Target, a BN159_2729 family protein from Streptomyces: MSTERELTELEQQAIAWDRTCARARAVAATIREHAADQPVVKTVRPDRDRVLVALHVTDQAQWAEWSRYFGIEHVTEQPLPYAVCGEGYRDGVRVSVVAYDVPQVRARATALAARPYLLDGIVYDLALPQRDKDGDSWFFQGERREDGMPLLSMDGRPERCTLANLVTQVGPLTSVTTTSTPVTRKGGEAA

Starting design, a 63-residue minibinder: MVDVEDFSDEKLSKIRANFNKYLKENGAGKKLTVEDLAEIFEEFDLTEEEIKDVGVYLVYFPR

Modelled complex:
């Protein structure tokens, strides 16, 4: 004759697992709703206690945006030449994200850049001004932190910011390729 | 990414066996091309999209 405590422990484990899987299904539904009209998101599938997501990106900005959305911190890039995999979380549920074409998009960006710098899977061309989300331009002045992280400044300003902090605080950054530098009537005192 | 519903367990088992044999013969750390994967999976008549999805499944989601 089983005690109520023994039945409760086994039943509690089964109930907890079912609840965990139900949370994954609910998170998958939330992700699908968020992504409903976005062709970059091809698959959102609950898988037991986690959600699997497949992305097909066409540019670095899409990958950066979705990496931020899922909170991806670590990316596995080998051995497949056509996709990367990252682990993230949404609402306490693990999300495993595979992103097709990230290596090709990155390789194209690298090939086009005069001074490529790779930060968190995104290639920046340090030879170009970087425009932040507010429209301000940031310039690489040749200075780097001891770990090699580029320092950028706004024109005429003494403040030096790491590329990483700029991306976090005022990103996304866009390299300015077809627009002239911001016009100032005071040439000659480059900051 | 492979939909589990698209392939039977038996088909996936054969696919995994072919993949593991290839890695044993060529080295587990080898960078895999799409052409390599197409050769490994030739007998299963997969589209290029299916080949890529299976590769992701085997490499990134091995369970």
């Amino acid at each position: 004759m089983s005690t109520e405590r023994e039945l409760t422990e086994l039943e509690q484990q089964a109930i907890a697992w079912d609840r965990t899987c139900a949370r994954a299904r609910a998170v998958a539904a939330t992700i699908r709703e968020h992504a409903a009209d976005q062709p970059v998101v091809k698959t959102v599938r609950p898988d037991r206690d986690r959600v699997l997501v497949a992305l097909h990106v066409t540019d670095q900005a899409q990958w950066a945006e979705w990496s931020r959305y899922f909170g991806i911190e670590h990316v596995t890039e080998q051995p497949l030449p056509y996709a990367v995999c990252g682990e993230g979380y949404r609402d306490g549920v693990r999300v495993s994200v595979v992103a097709y074409d990230v290596p090709q998009v990155r390789a194209r960006a690298t090939a086009l850049a005069a001074r490529p710098y790779l930060l968190d899977g995104i290639v920046y061309d340090l030879a170009l001004p970087q425009r932040d989300k507010d429209g301000d331009s940031w310039f690489f002045q040749g200075e780097r932190r001891e770990d090699g992280m580029p320092l950028l400044s706004m024109d005429g300003r003494p403040e030096r910011c790491t590329l990483a902090n700029l991306v976090t605080q005022v990103g996304p950054l866009t390299s300015v390729t077809t627009t002239s530098t911001p016009v100032t009537r005071k040439g000659g005192e480059a900051a | 990414m492979v939909d589990v519903e698209d392939f039977s367990d038996e088909k996936l088992s054969k696919i995994r066996a072919n993949f593991n044999k290839y890695l044993k013969e060529n080295g587990a750390g080898k960078k895999l091309t799409v052409e390599d994967l197409a050769e490994i999976f030739e007998e299963f008549d997969l589209t290029e999209e299916e080949i890529k999805d299976v590769g992701v499944y085997l490499v990134y989601f091995p369970r």

The site on the target comprised a set of strands and the loop from Glu77 to Tyr82. The loop presented nonpolar surface at Pro79, Leu80, Pro81 and Tyr82, while the strands contributed Leu52, Cys85, Val98 and Tyr100, along with the charged Arg45 and Arg50. All structures and effects reported here were computed, not measured. Each variant was made from the best design so far, termed the working design, and compared with it.

In silico, the affinity of the Val34Leu variant was on par with that of the starting design. Val34, in binder helix 2, had rested against target Tyr82, whereas the longer leucine found no lasting partner. This suggested that the contact contributed little. Valine was retained.

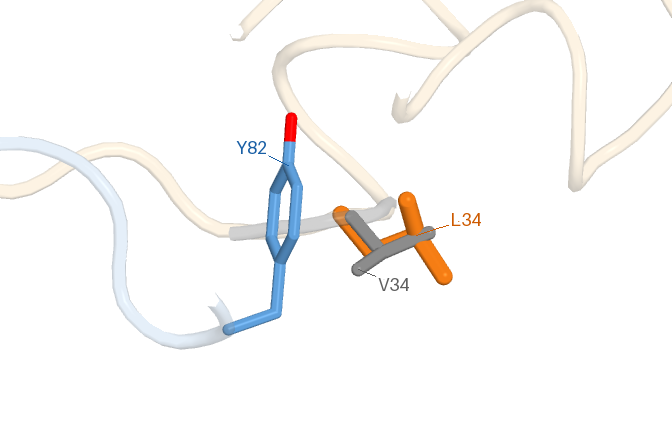
Val34Leu beside target Tyr82, with the old side chain in gray, the new one in orange and the target in blue. Each close-up shows one of several predicted models, with close polar atoms joined by dashes; the description keeps to bonds found in a majority of the models.

The Phe61Tyr variant was predicted to bind the target about as well as the working design. In a binder loop, Phe61 lay against target Leu52, Cys85 and Ser96. Tyrosine kept Leu52 and exchanged the others for Val98, with no hydrogen bond to the target from its added hydroxyl. The change was not kept.

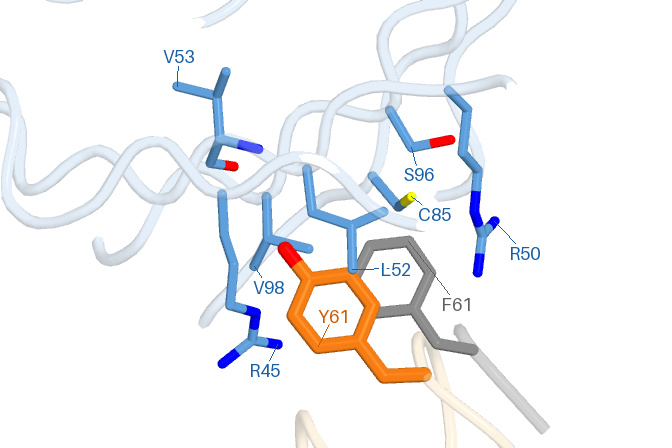
Phe61Tyr among target Leu52, Cys85, Ser96 and Val98.

The modelled interaction of the Met1Asn variant kept the strength of the working design. The binder's N-terminal methionine had made nonpolar contact with target Leu52, while the shorter, polar asparagine only grazed target Thr43. That packing therefore seemed dispensable at this stage, although Met1 stayed.

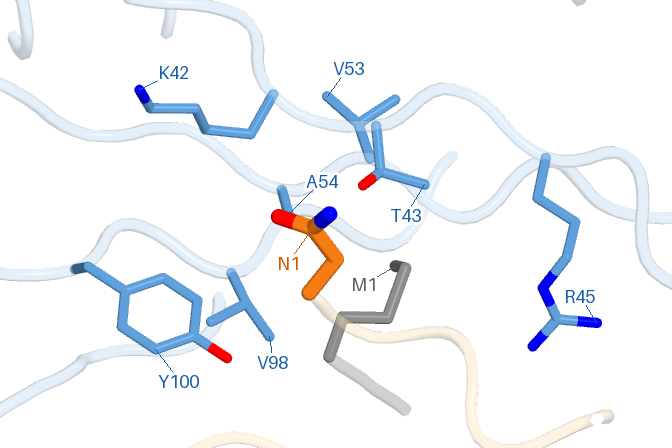
Met1Asn near target Thr43, Arg45 and Ala54.

Val4Asp gave a binder predicted to be on par with the working design. Neither side chain at this loop position engaged the target consistently, so the new negative charge apparently went unused. The change was set aside.

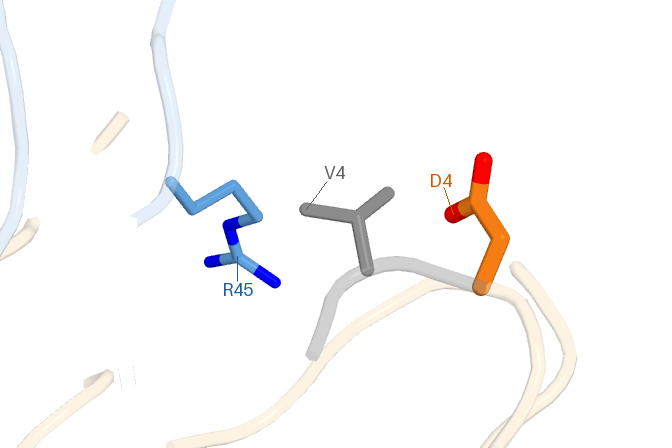
Val4Asp with target Arg45.

Carrying Leu32Ile, the binder was expected to attach with equal firmness. This loop residue preserved its packing and its backbone hydrogen bond with target Pro79, but the β-branched isoleucine no longer reached target Leu80. A bond between main chains can survive a modest side-chain swap, which may explain the tolerance. Leu32 remained.

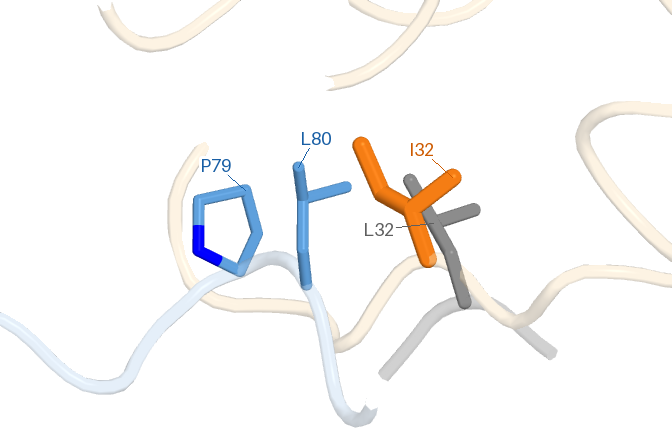
Leu32Ile beside target Pro79 and Leu80.

With Lys31Ile, the binder appeared in the model to hold the target more tightly. The loop lysine had leaned on target Pro81, and isoleucine reached both Pro81 and Gln78. A compact nonpolar side chain plausibly suited this proline-containing loop better than a flexible, charged one. Binder Tyr60 also shifted a hydrogen bond from the backbone of target Ala83 to that of Gln78. This variant became the working design.

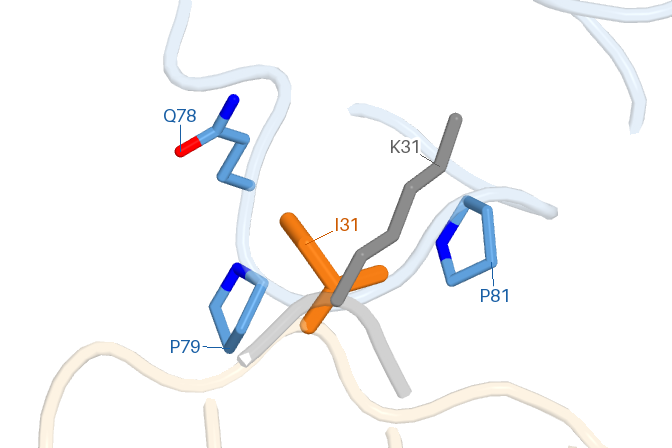
Lys31Ile with target Gln78, Pro79 and Pro81.

The computed affinity of the Gly55Trp variant fell far below that of the working design. Gly55, in binder helix 3, had just brushed target Leu80 and Tyr82. With tryptophan, the binder could not be placed reliably on the target, so no new contacts could be assigned. The bulky indole probably had no room where the helix approached the target loop. Glycine was retained.

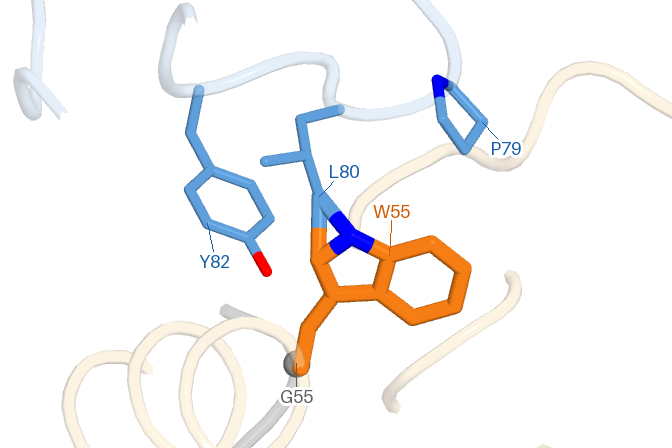
Gly55Trp with target Pro79, Leu80 and Tyr82.

The Tyr57Gln variant was predicted to bind the target better. Tyr57, in helix 3, had made no persistent contact, and glutamine only skimmed target Arg45. Elsewhere, binder Met1 gained packing and a backbone hydrogen bond with target Thr43, and binder Asp3 settled against Arg45. The benefit may thus have been indirect, with removal of the ring letting the binder's N-terminus fit more closely. The change joined Lys31Ile in the working design.

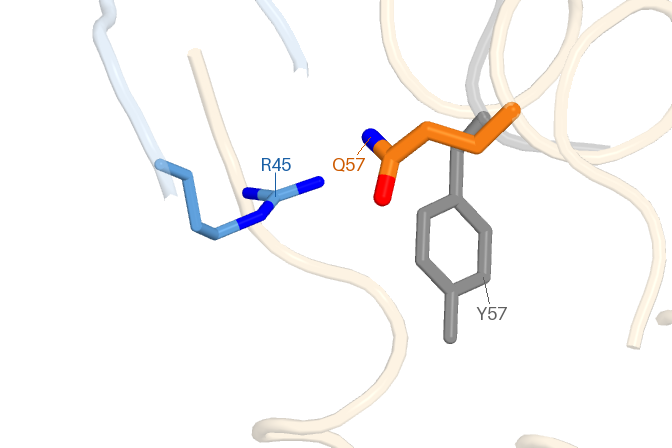
Tyr57Gln near target Arg45.

The modelled interaction of the Asp53Lys variant lost strength against the working design. Asp53, in helix 3, had formed a hydrogen bond with target Tyr100, which lysine scarcely contacted. The salt bridge from binder Asp3 to target Arg45 also disappeared. A charged lysine cannot accept a hydrogen bond as a carboxylate does, and it may also have been unsuited to an arginine-bearing surface. Asp53 was kept.

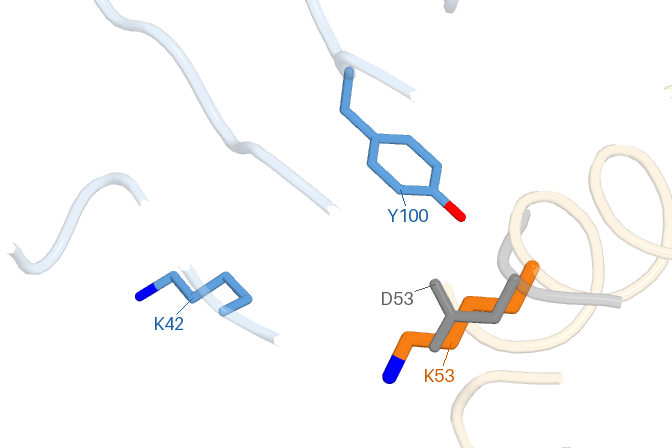
Asp53Lys with target Lys42 and Tyr100.

Phe61Tyr, tried again in the updated binder, was predicted to match the working design. Tyrosine maintained packing with target Leu52 and Val98 and this time formed a hydrogen bond to the backbone of Ser96. However, binder Met1 lost its hold on target Thr43, possibly cancelling any gain. The change was not adopted.

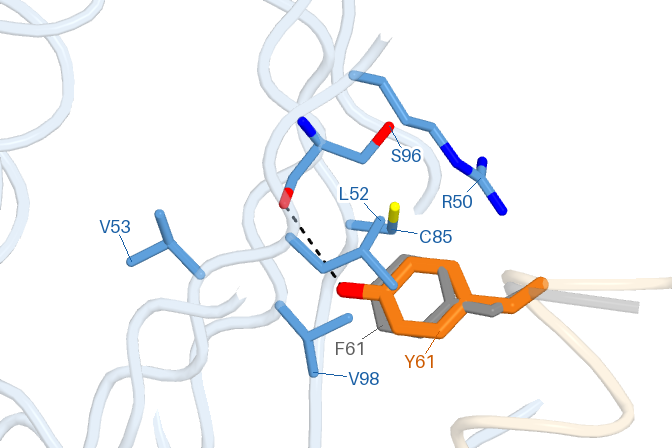
Phe61Tyr with target Leu52, Ser96 and Val98.

Carrying Val59Ile, the binder was expected to attach just as firmly. Both residues at this helix 3 position sat against target Pro79 and Leu80. The extra carbon brought no new partner, and binder Val56 lost contact with target Leu80 and Tyr82. Val59 remained.

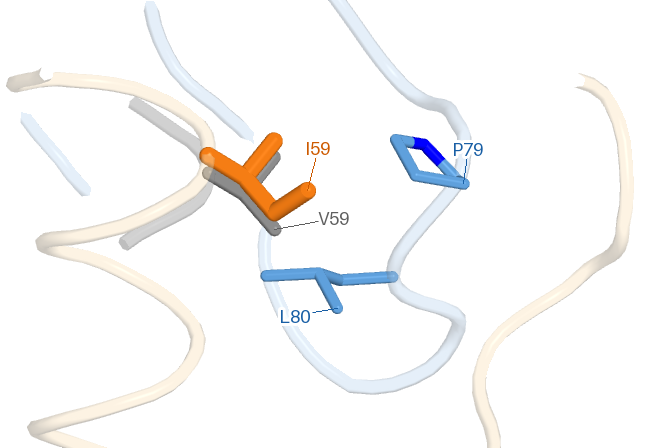
Val59Ile beside target Pro79 and Leu80.

With Tyr60Met, the binder appeared in the model to hold the target far less tightly. Tyr60, in helix 3, had fitted against target Thr76, Leu80 and Cys85 while hydrogen bonding to the backbone of Gln78. Methionine still touched target Leu80, Ala83, Val84 and Cys85 but made no such bond, and binder Met1 parted from target Thr43 and Ala54. A new salt bridge from binder Glu5 to target Arg45 did not compensate. The site seemed to favor a rigid ring with a polar tip, so tyrosine was retained.

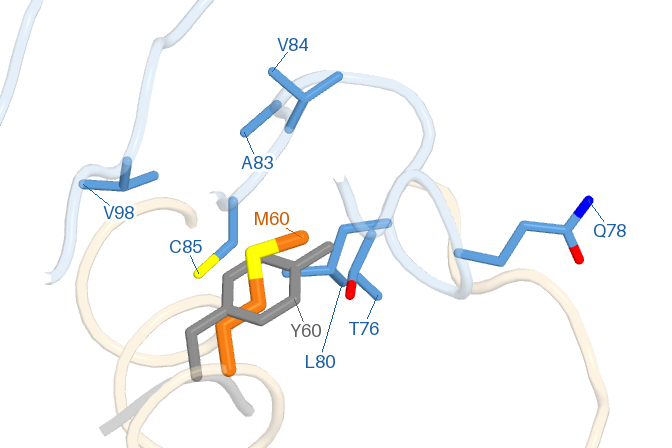
Tyr60Met among target Thr76, Gln78, Leu80, Ala83, Val84 and Cys85.

In silico, the affinity of the Leu32Tyr variant declined relative to the working design. Tyrosine kept the backbone hydrogen bond and packing with target Pro79 but lost Leu80. Isoleucine had earlier lost that contact without penalty, so the likelier cause was the larger ring disturbing its surroundings. Consistent with this, binder Val56 left target Leu80 and Tyr82, although that loss too had been tolerated in Val59Ile. The contacts did not settle the cause, and Leu32 stayed.

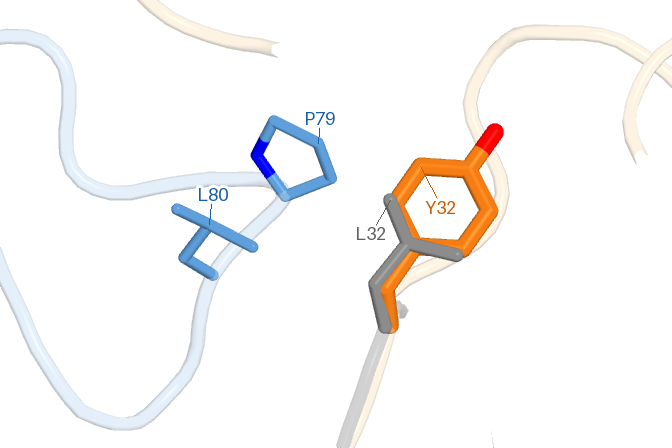
Leu32Tyr beside target Pro79 and Leu80.

The Phe61Leu variant was predicted to bind the target better. Leucine gave up target Ser96, preserved packing with Leu52 and Val98, and added a hydrogen bond from its backbone to Arg50. Binder Met1 gained a backbone hydrogen bond to target Arg45, while binder Tyr60 came to lie against target Gln78 and moved its hydrogen bond to the Leu80 backbone. The smaller nonpolar side chain may have allowed a closer fit than either aromatic ring. The change was carried into the working design.

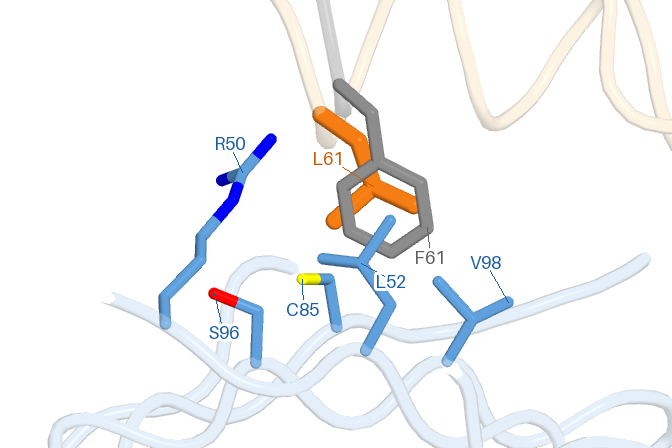
Phe61Leu among target Arg50, Leu52, Ser96 and Val98.

The modelled interaction of the Gly55Tyr variant was weaker than that of the working design. Tyrosine pressed against target Leu80 and Tyr82, which glycine had only brushed, and polar contacts with target Arg45 and Arg48 appeared elsewhere. However, binder Leu32 lost its backbone hydrogen bond with target Pro79, and binder Ile31 lost target Gln78. Together with the tryptophan result, this suggested that bulk here pushed the binder and target loops apart. Gly55 was kept.

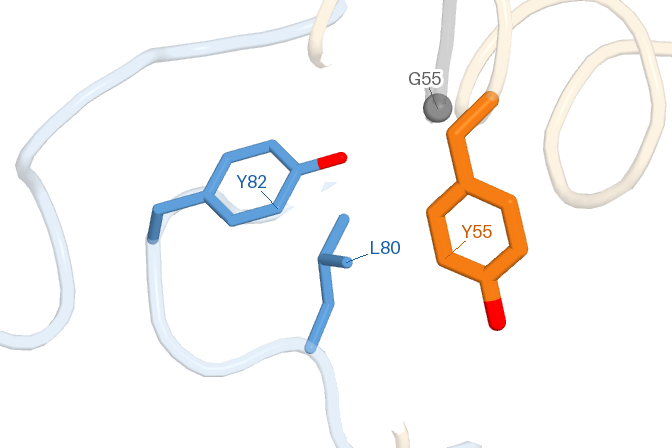
Gly55Tyr beside target Leu80 and Tyr82.

The best design overall, Lys31Ile/Tyr57Gln/Phe61Leu, had a confidently modelled interface and was predicted to bind far better than the starting design.

Its sequence was: MVDVEDFSDEKLSKIRANFNKYLKENGAGKILTVEDLAEIFEEFDLTEEEIKDVGVQLVYLPR

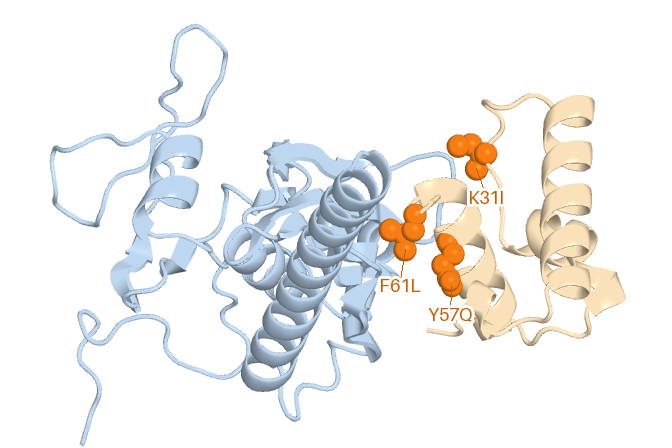
The final complex, with the target in pale blue, the binder in pale orange and the side chains changed by Lys31Ile/Tyr57Gln/Phe61Leu as orange spheres.

Overall, the predictions favored a binder that covered the target's Pro79 to Tyr82 segment with aliphatic side chains, notably Ile31, Leu32, Val56 and Val59, and kept the backbone hydrogen bond from position 32 to target Pro79. Isoleucine served equally at binder positions 32 and 59. They also favored tyrosine at position 60, for both packing and hydrogen bonding to the target backbone, and leucine over an aromatic residue at 61, against target Leu52 and Val98. Among the binder's polar residues, Asp53 paired with target Tyr100, Asp3 paired with target Arg45, and glutamine was preferred to tyrosine at 57. The changes tried at binder positions 1, 4 and 34 made little computed difference. The predictions argued against a large ring at 32 or lysine at 53, and most strongly against replacing Tyr60 with methionine or crowding position 55 with an aromatic residue, especially tryptophan.